# Nanobody design against Christensenella histidinol-phosphatase

The target is histidinol-phosphatase from Christensenella: MFDYHIHSNVSHDAYDSPVRVAMAAKEKGFAEICFTEHQEIDYPYPEEGMVTLDDALYDRELRKARERVPGIGIKKGVEVSLMPGSLQKIAGYIGSREFDFVIASQHTIKEKDPYFGDSFEGKTLRQAQREYLEEMLFDLEHYEDFDVAGHIGYLDKYLPNIDSLKEKTPFEYRDFPDLLDAILKSVILRGKGIEVNTSNYSVYEWPTPIKSVLKRFYELGGEVVTVGSDAHVADKVGWRFADAAEYMKECGARYVCRFSGRVPEFVPLEKF

The starting nanobody (VHH), numbered sequentially along the chain, is: EVQLVESGGGLVQAGGSLRLSCVASGINLKRHINAWYRQPPGNERDWVATIELKITNDADSVKGRFTVSRDNAKNTLYLQMNSLEPEDTATYYCWDFRRRIWGQGTLVTVSS

A model of the two together, with the target as the first chain:
């Protein structure tokens, strides 16, 4: 098994060192992990402090982890947050560094993070979901330097926390078939992929993306899929991966990808 | 000054229960990500449980026995510990991910 979405204390929102995370993953029998620390260029809440990646610290901590935890593969990745006004800055950042793997995530809608709840103000559920998908499509159409689109459906994770919404139902493929097809095709036709993210199991009984969307990805000829825990604590590396593998099999998955120097390797799902 | 202050630790028999509290001052815990960690004697700090808004996650070693909660009106994080085992003996710390601060800890000792 390998985990392709992990945060350590190099990210502002996690505590465990890369060494601690690598040790936990090795104890669980993982062959490889890929750190994907946050890079949140122009994050629209300046009072939240610095949420950008310290590259020198990152390189030192990964070198330390490789030296102190032999017998597990350690890849260097990044999770970038896309925003329409920042795509050129993001491209400049990614293009000037060497990563094994890049996740392009939609964490904000119109410069608002669903985490804070203001993304839903004055809107129906369906309107908020449409805006999320519309901005994702724009960002993915205008940004090239990534390997997978992160956790499609991220907005819906926060629905239980939004008291102003009468309806709190996650979207399905049939709710936005034209938008979702456009998003999935924009990824597939450029040889990119999507992420299956298990952190959604903390709220729902499925990973992102929801089954109808993941099935559609394969129907459209999608091939590149990674699996990530989005772990912010070492104990959560590989969380619910057995469930996610079964879910992917039901959706038509035959492979899971791992990456080296931005190049995918297709591993048969039964051997994951 | 921003502070997290743990309380509620003590000596308890195996099978017993304790409720830990972590009172925050100088910050408002609402919409923060908070966690309990524990440090067994001679070991590193281990993650116990996290609360983010209304979402909770637990370490496998405590699942079904421990419950993290938060009372925003009292600016207090809680850890309800049931069915305690000698292996739960540790100093318990609360943590705020956003401010990257620890409390001073509260000792829990579980006797067999």

All structures and binding effects here are computed rather than measured.

## The tip and flank of CDR2

In the binder's CDR2, Leu53 rests against the target's Tyr115, Tyr158 and Asn161, while Lys54 forms a salt bridge with target Asp163 and a backbone hydrogen bond to Asn161. Suppose p.Leu53Phe + p.Lys54Phe were present. Would this nanobody be predicted to bind more poorly?

Result: Yes, more poorly, and the starting design remains the incumbent, the best so far. The model cannot place this design reliably, so its contacts are unknown. Phenylalanine cannot form a salt bridge, which may matter, but the effects of the replacements cannot be separated.

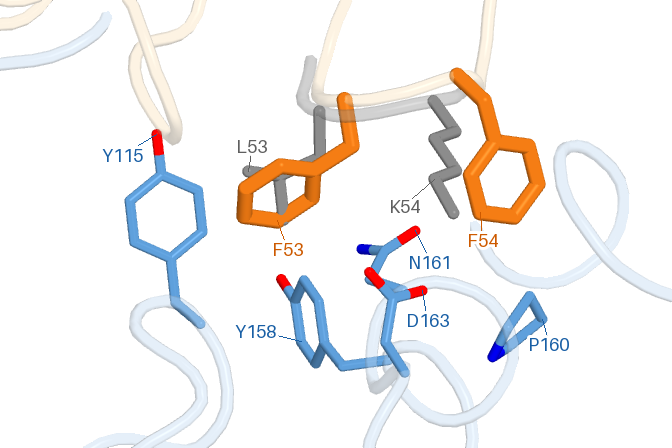
p.Leu53Phe + p.Lys54Phe near target Tyr115, Tyr158, Asn161 and Asp163, with old side chains gray, new ones orange and target residues blue. Dashes in these pictures mark polar contacts in a single prediction; the discussion ignores those that don't recur across predictions.

Binder Asn57, also in CDR2, only brushes the target's Ser202, Lys236 and Trp239. If I introduce p.Asn57His, does predicted binding go down?

Result: No, it holds about steady, and the incumbent stays. Histidine settles against target Lys236, apparently a tolerable contact that adds little.

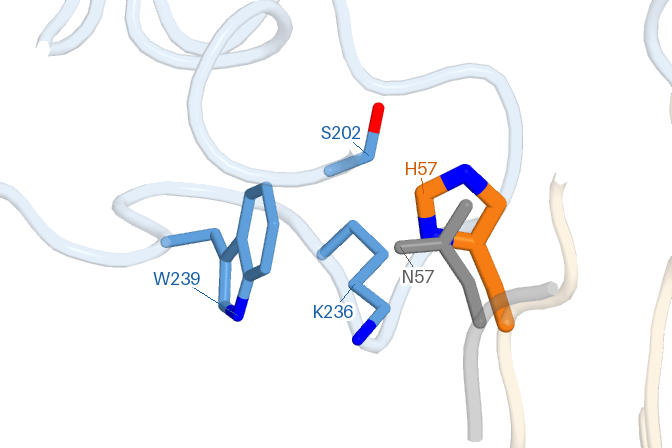
p.Asn57His beside target Ser202, Lys236 and Trp239.

Further along CDR2, binder Ala59 grazes the target's Asp235. Does the p.Ala59Arg design show enhanced predicted affinity over the incumbent?

Result: No, comparable, so it is not kept. Arginine does form a salt bridge with target Asp235. At the edge of an interface, such a pair may only repay the cost of shedding water and immobilizing a long side chain.

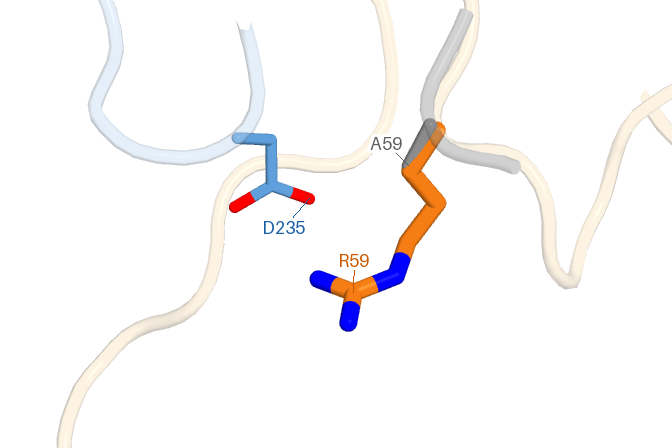
p.Ala59Arg beside target Asp235.

## Around the target's Tyr115 and Asn161

In CDR1, binder Arg31 hydrogen-bonds through its backbone to the target's Tyr115. It also lies against target Phe116 and bonds to that residue's backbone. Suppose p.Arg31Phe were present. Would the modelled binding be poorer?

Result: No, better, and this design becomes the incumbent. Phe31 gives up the bond to target Phe116, keeps the one to Tyr115, and nestles against both rings. An aromatic side chain probably suits this patch better than a charged one. Elsewhere, binder Ile55 gains contact with target Lys157 and binder Phe97 with target Tyr15, while binder Arg100 loses a bond to target His12.

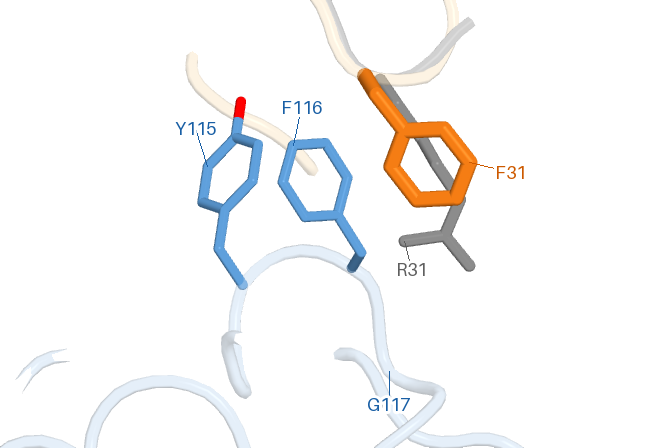
p.Arg31Phe beside target Tyr115 and Phe116.

Binder Lys54 touches the target's Asn161 and pairs with Asp163, whereas binder Asp58, also in CDR2, scarcely reaches target Lys236. If I introduce p.Lys54Asp + p.Asp58Glu, does computed binding go down?

Result: Yes, it drops, and neither replacement is kept. Asp54 hydrogen-bonds to target Asn161 but loses the salt bridge, while Glu58 remains marginal. The new contacts of binder Ile55 and Phe97 also disappear. Reversing the charge near target Asp163 is the likelier cause, though it is not tested alone.

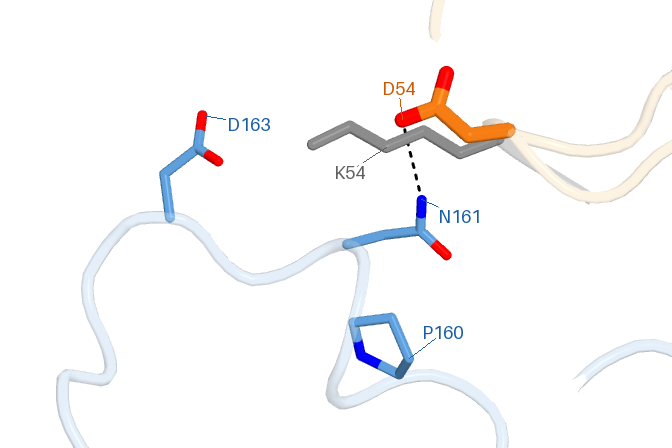
p.Lys54Asp near target Pro160, Asn161 and Asp163.

Binder Phe31 covers the target's Tyr115 and Phe116, and binder Leu53 meets target Tyr115, Tyr158 and Asn161. In CDR3, Arg98 forms a salt bridge with target Glu48. Does the p.Phe31Ala + p.Leu53Phe + p.Arg98Lys design show enhanced predicted affinity over the incumbent?

Result: No, diminished, so the incumbent stands. Phe53 keeps leucine's partners, and Lys98 preserves the salt bridge while also reaching target Phe116. Ala31 retains only its backbone bond, and binder Ile55 leaves target Lys157. Lost aromatic packing at position 31 is a plausible explanation, although the other replacements may contribute.

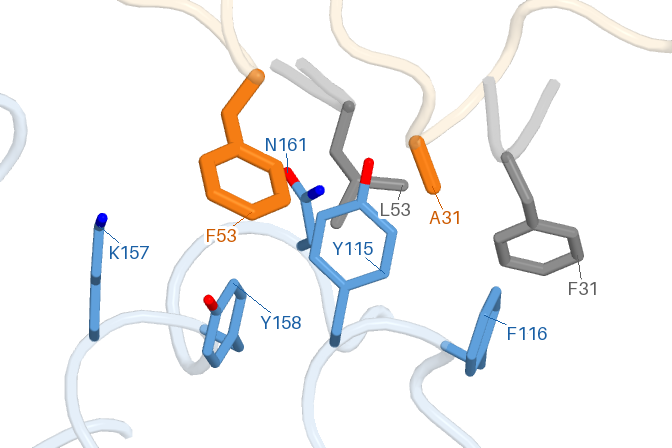
p.Phe31Ala and p.Leu53Phe near target Tyr115, Phe116, Tyr158 and Asn161.

In CDR2, binder Glu52 leans on the target's Tyr115, and binder Ile55 fits against target Lys157, Ser202 and Val203. Suppose p.Glu52Gln + p.Ile55Leu were present. Would the nanobody be expected to bind more poorly?

Result: Yes, much more poorly, and both are dropped. No dependable bound structure emerges, so contacts cannot explain the loss. Both replacements look conservative, but one removes a charge and the other moves a side-chain branch, and either could disturb a close fit.

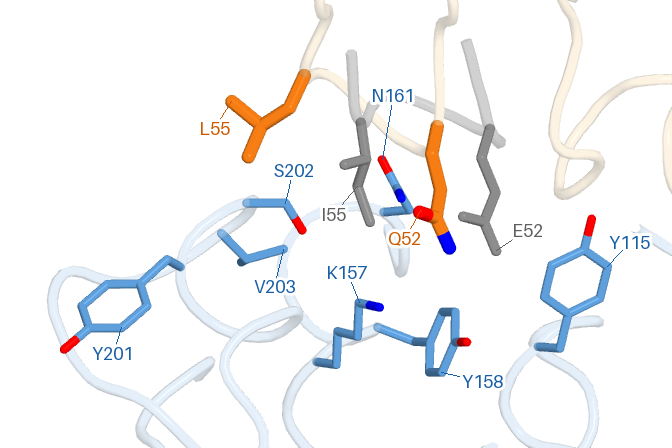
p.Glu52Gln + p.Ile55Leu near target Tyr115, Lys157, Tyr158, Ser202 and Val203.

## The CDR1 margin and the target's 160–163 stretch

Binder Asn28, in CDR1, has no lasting contact with the target. If I introduce p.Asn28Ser, does predicted binding go down?

Result: No, it holds about steady, and the incumbent is unchanged. Serine likewise stays clear of the target, which probably explains why this exchange of small polar residues matters little.

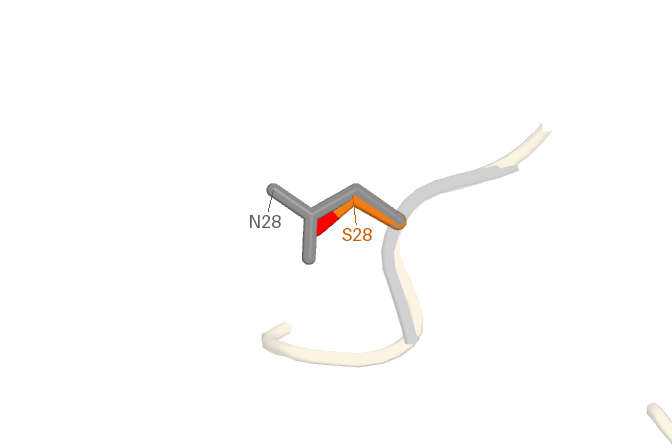
p.Asn28Ser, with no target residue close enough to be drawn.

Binder Ile33 in CDR1 skims the target's Asp13 and Tyr115, and binder Lys54 engages target Asn161 and Asp163. Arg99 in CDR3 has no regular partner. Does the p.Ile33Val + p.Lys54Arg + p.Arg99Lys design show enhanced computed affinity over the incumbent?

Result: Yes, enhanced, and all three replacements enter the new incumbent. Arg54 keeps lysine's contacts and adds a hydrogen bond to the backbone of target Pro160. Val33 only grazes target Tyr115, and Lys99 stays free. Binder Arg100 also gains bonds to the backbone of target His12 and Ala14. Arginine's broader hydrogen-bonding group at position 54 could explain the gain, but this design does not isolate it.

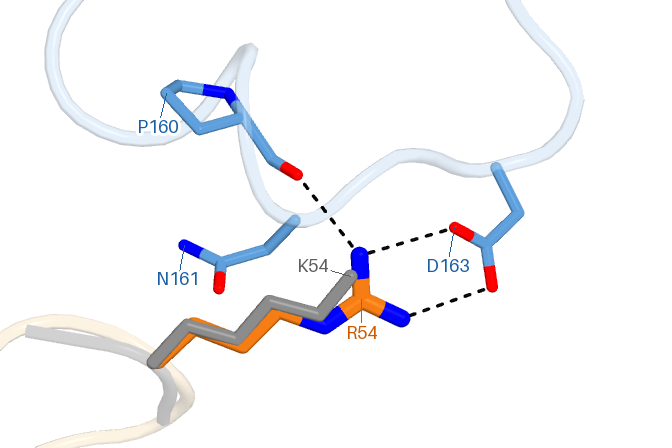
p.Lys54Arg beside target Pro160, Asn161 and Asp163.

## The target's 9–15 loop and the CDR2 contacts

Binder Arg54 links the target's Pro160, Asn161 and Asp163, while Phe97 in CDR3 lies across target Asp13, Ala14 and Tyr15. Suppose p.Arg54Lys + p.Phe97Leu were present. Would predicted binding be poorer?

Result: Yes, far poorer, and the incumbent remains. Lys54 keeps the salt bridge but loses the bond to target Pro160, and Leu97 no longer reaches target Tyr15. Since lysine serves adequately in earlier designs, the missing ring at position 97 is a reasonable suspect, though the losses may compound.

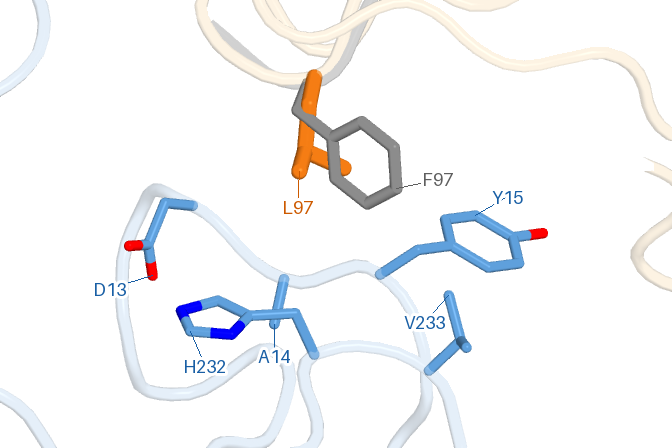
p.Phe97Leu beside target Asp13, Ala14 and Tyr15.

Binder Ile55 sits against the target's Lys157, Tyr158, Ser202 and Val203, and binder Phe97 covers target residues 13–15. Arg100 in CDR3 touches target His12 and hydrogen-bonds to the backbone of Asn9, Ser11, His12 and Ala14. If I introduce p.Ile55Tyr + p.Phe97Lys + p.Arg100Tyr, does modelled binding go down?

Result: Yes, it drops sharply, and nothing carries forward. Tyr55 shifts to target Pro160 and Val203. Lys97 gains a salt bridge with target Asp13 but leaves Ala14 and Tyr15. Tyr100 still touches target His12, without the backbone bonds. Binder Phe31, Arg54 and Trp95 also lose contacts. The new charge pair and minor gains elsewhere apparently cannot offset such widespread disruption.

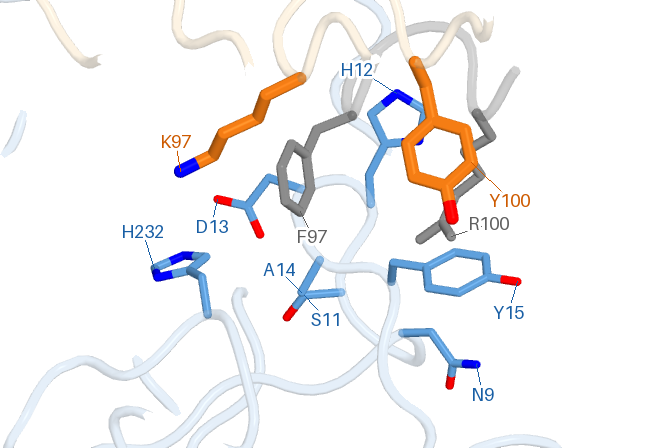
p.Phe97Lys and p.Arg100Tyr along target Asn9, Ser11, His12, Asp13, Ala14 and Tyr15.

Binder Asn57 now rests against the target's Lys236. Does the p.Asn57Phe design show enhanced predicted affinity over the incumbent?

Result: No, diminished, so asparagine stays. Phe57 contacts target Ser202 instead, while the backbone of binder Asp58 bonds to target Lys236. Because histidine is tolerated in an earlier design, a ring as such seems acceptable. Phenylalanine may be too bulky or too nonpolar for this spot.

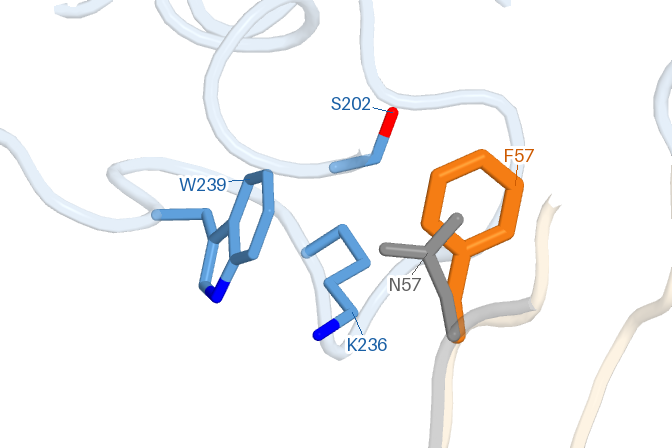
p.Asn57Phe beside target Ser202, Lys236 and Trp239.

## The CDR1 and CDR3 contacts

Binder Phe31 lies against the target's Tyr115 and Phe116, and binder Arg100 bonds along the backbone of the target's 9–15 loop. Suppose p.Phe31Glu + p.Arg100His were present. Would the nanobody be predicted to bind more poorly?

Result: Yes, more poorly, and the incumbent holds. Glu31 keeps its backbone bond but loses the packing against both rings. His100 touches and bonds to target His12 alone, presumably lacking arginine's reach. Either loss could account for the decline.

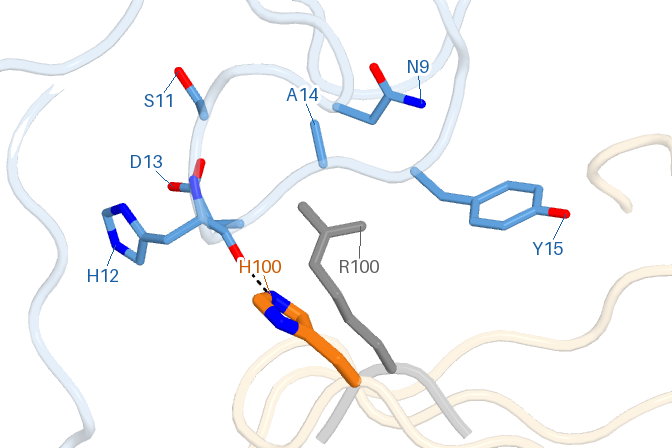
p.Arg100His near target Asn9, Ser11, His12 and Ala14.

In CDR1, binder His32 makes only glancing contact with the target's Tyr115, and binder Asn34 has no consistent partner. If I introduce p.His32Glu + p.Asn34Leu, does computed binding go down?

Result: No, it goes up, and this design becomes the incumbent. The contacts do not explain why. Glu32 sits near the like-charged target Glu48, Leu34 stays off the target, and binder Arg100 loses its bonds to target His12 and Ala14. An effect on the nanobody's own conformation is possible but unproven.

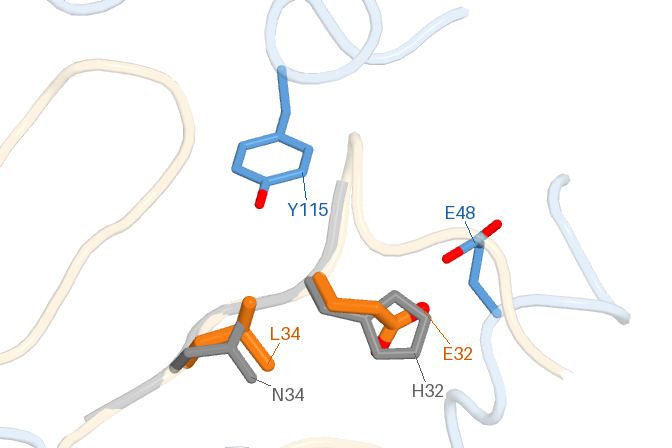
p.His32Glu + p.Asn34Leu, with target Glu48 and Tyr115.

## The whole interface

The best design carries p.Arg31Phe + p.His32Glu + p.Ile33Val + p.Asn34Leu + p.Lys54Arg + p.Arg99Lys. It is predicted to bind far better than the starting nanobody, with a confidently modelled interface.

Its sequence is: EVQLVESGGGLVQAGGSLRLSCVASGINLKFEVLAWYRQPPGNERDWVATIELRITNDADSVKGRFTVSRDNAKNTLYLQMNSLEPEDTATYYCWDFRKRIWGQGTLVTVSS

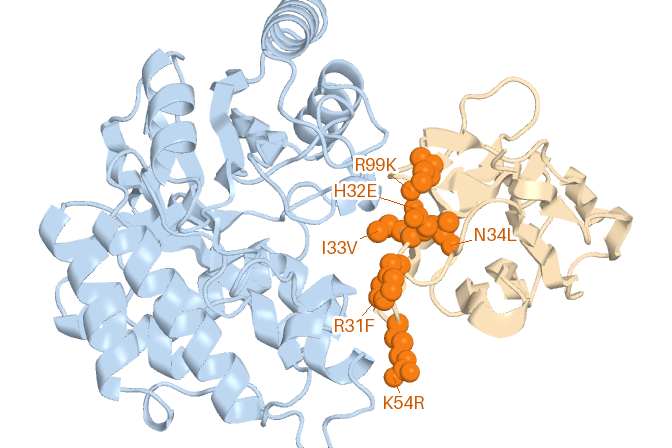
The final complex, with the target pale blue, the binder pale orange and side chains that differ from the start as orange spheres.

The predictions favor an aromatic residue at binder position 31, against the target's Tyr115 and Phe116, and this is the only gain traced to a single replacement. In CDR2, they favor a positive side chain at 54, probably arginine, facing target Pro160 and Asp163. They also favor retaining Glu52, Leu53 and Ile55 against the surface formed by target Tyr115, Tyr158 and Val203. In CDR3, the best design keeps Phe97 over target Tyr15, a positive charge at 98 for target Glu48, and Arg100 to bond with the target's loop backbone. These CDR2 and CDR3 preferences rest on combined replacements.

The framework contributes in the model too, though it is never varied. Binder Tyr37, Trp95 and Trp102 gather around target Tyr15, binder Trp47 meets target Val233, Asp235 and Lys236, and binder Glu44 pairs with target Arg20.

The predictions discourage giving up the rings at binder positions 31 and 97, removing the positive charge at 54, or placing phenylalanine at 57. They offer little reward for a peripheral salt bridge from 59, and they caution against assuming that conservative replacements at 52 and 55 are harmless.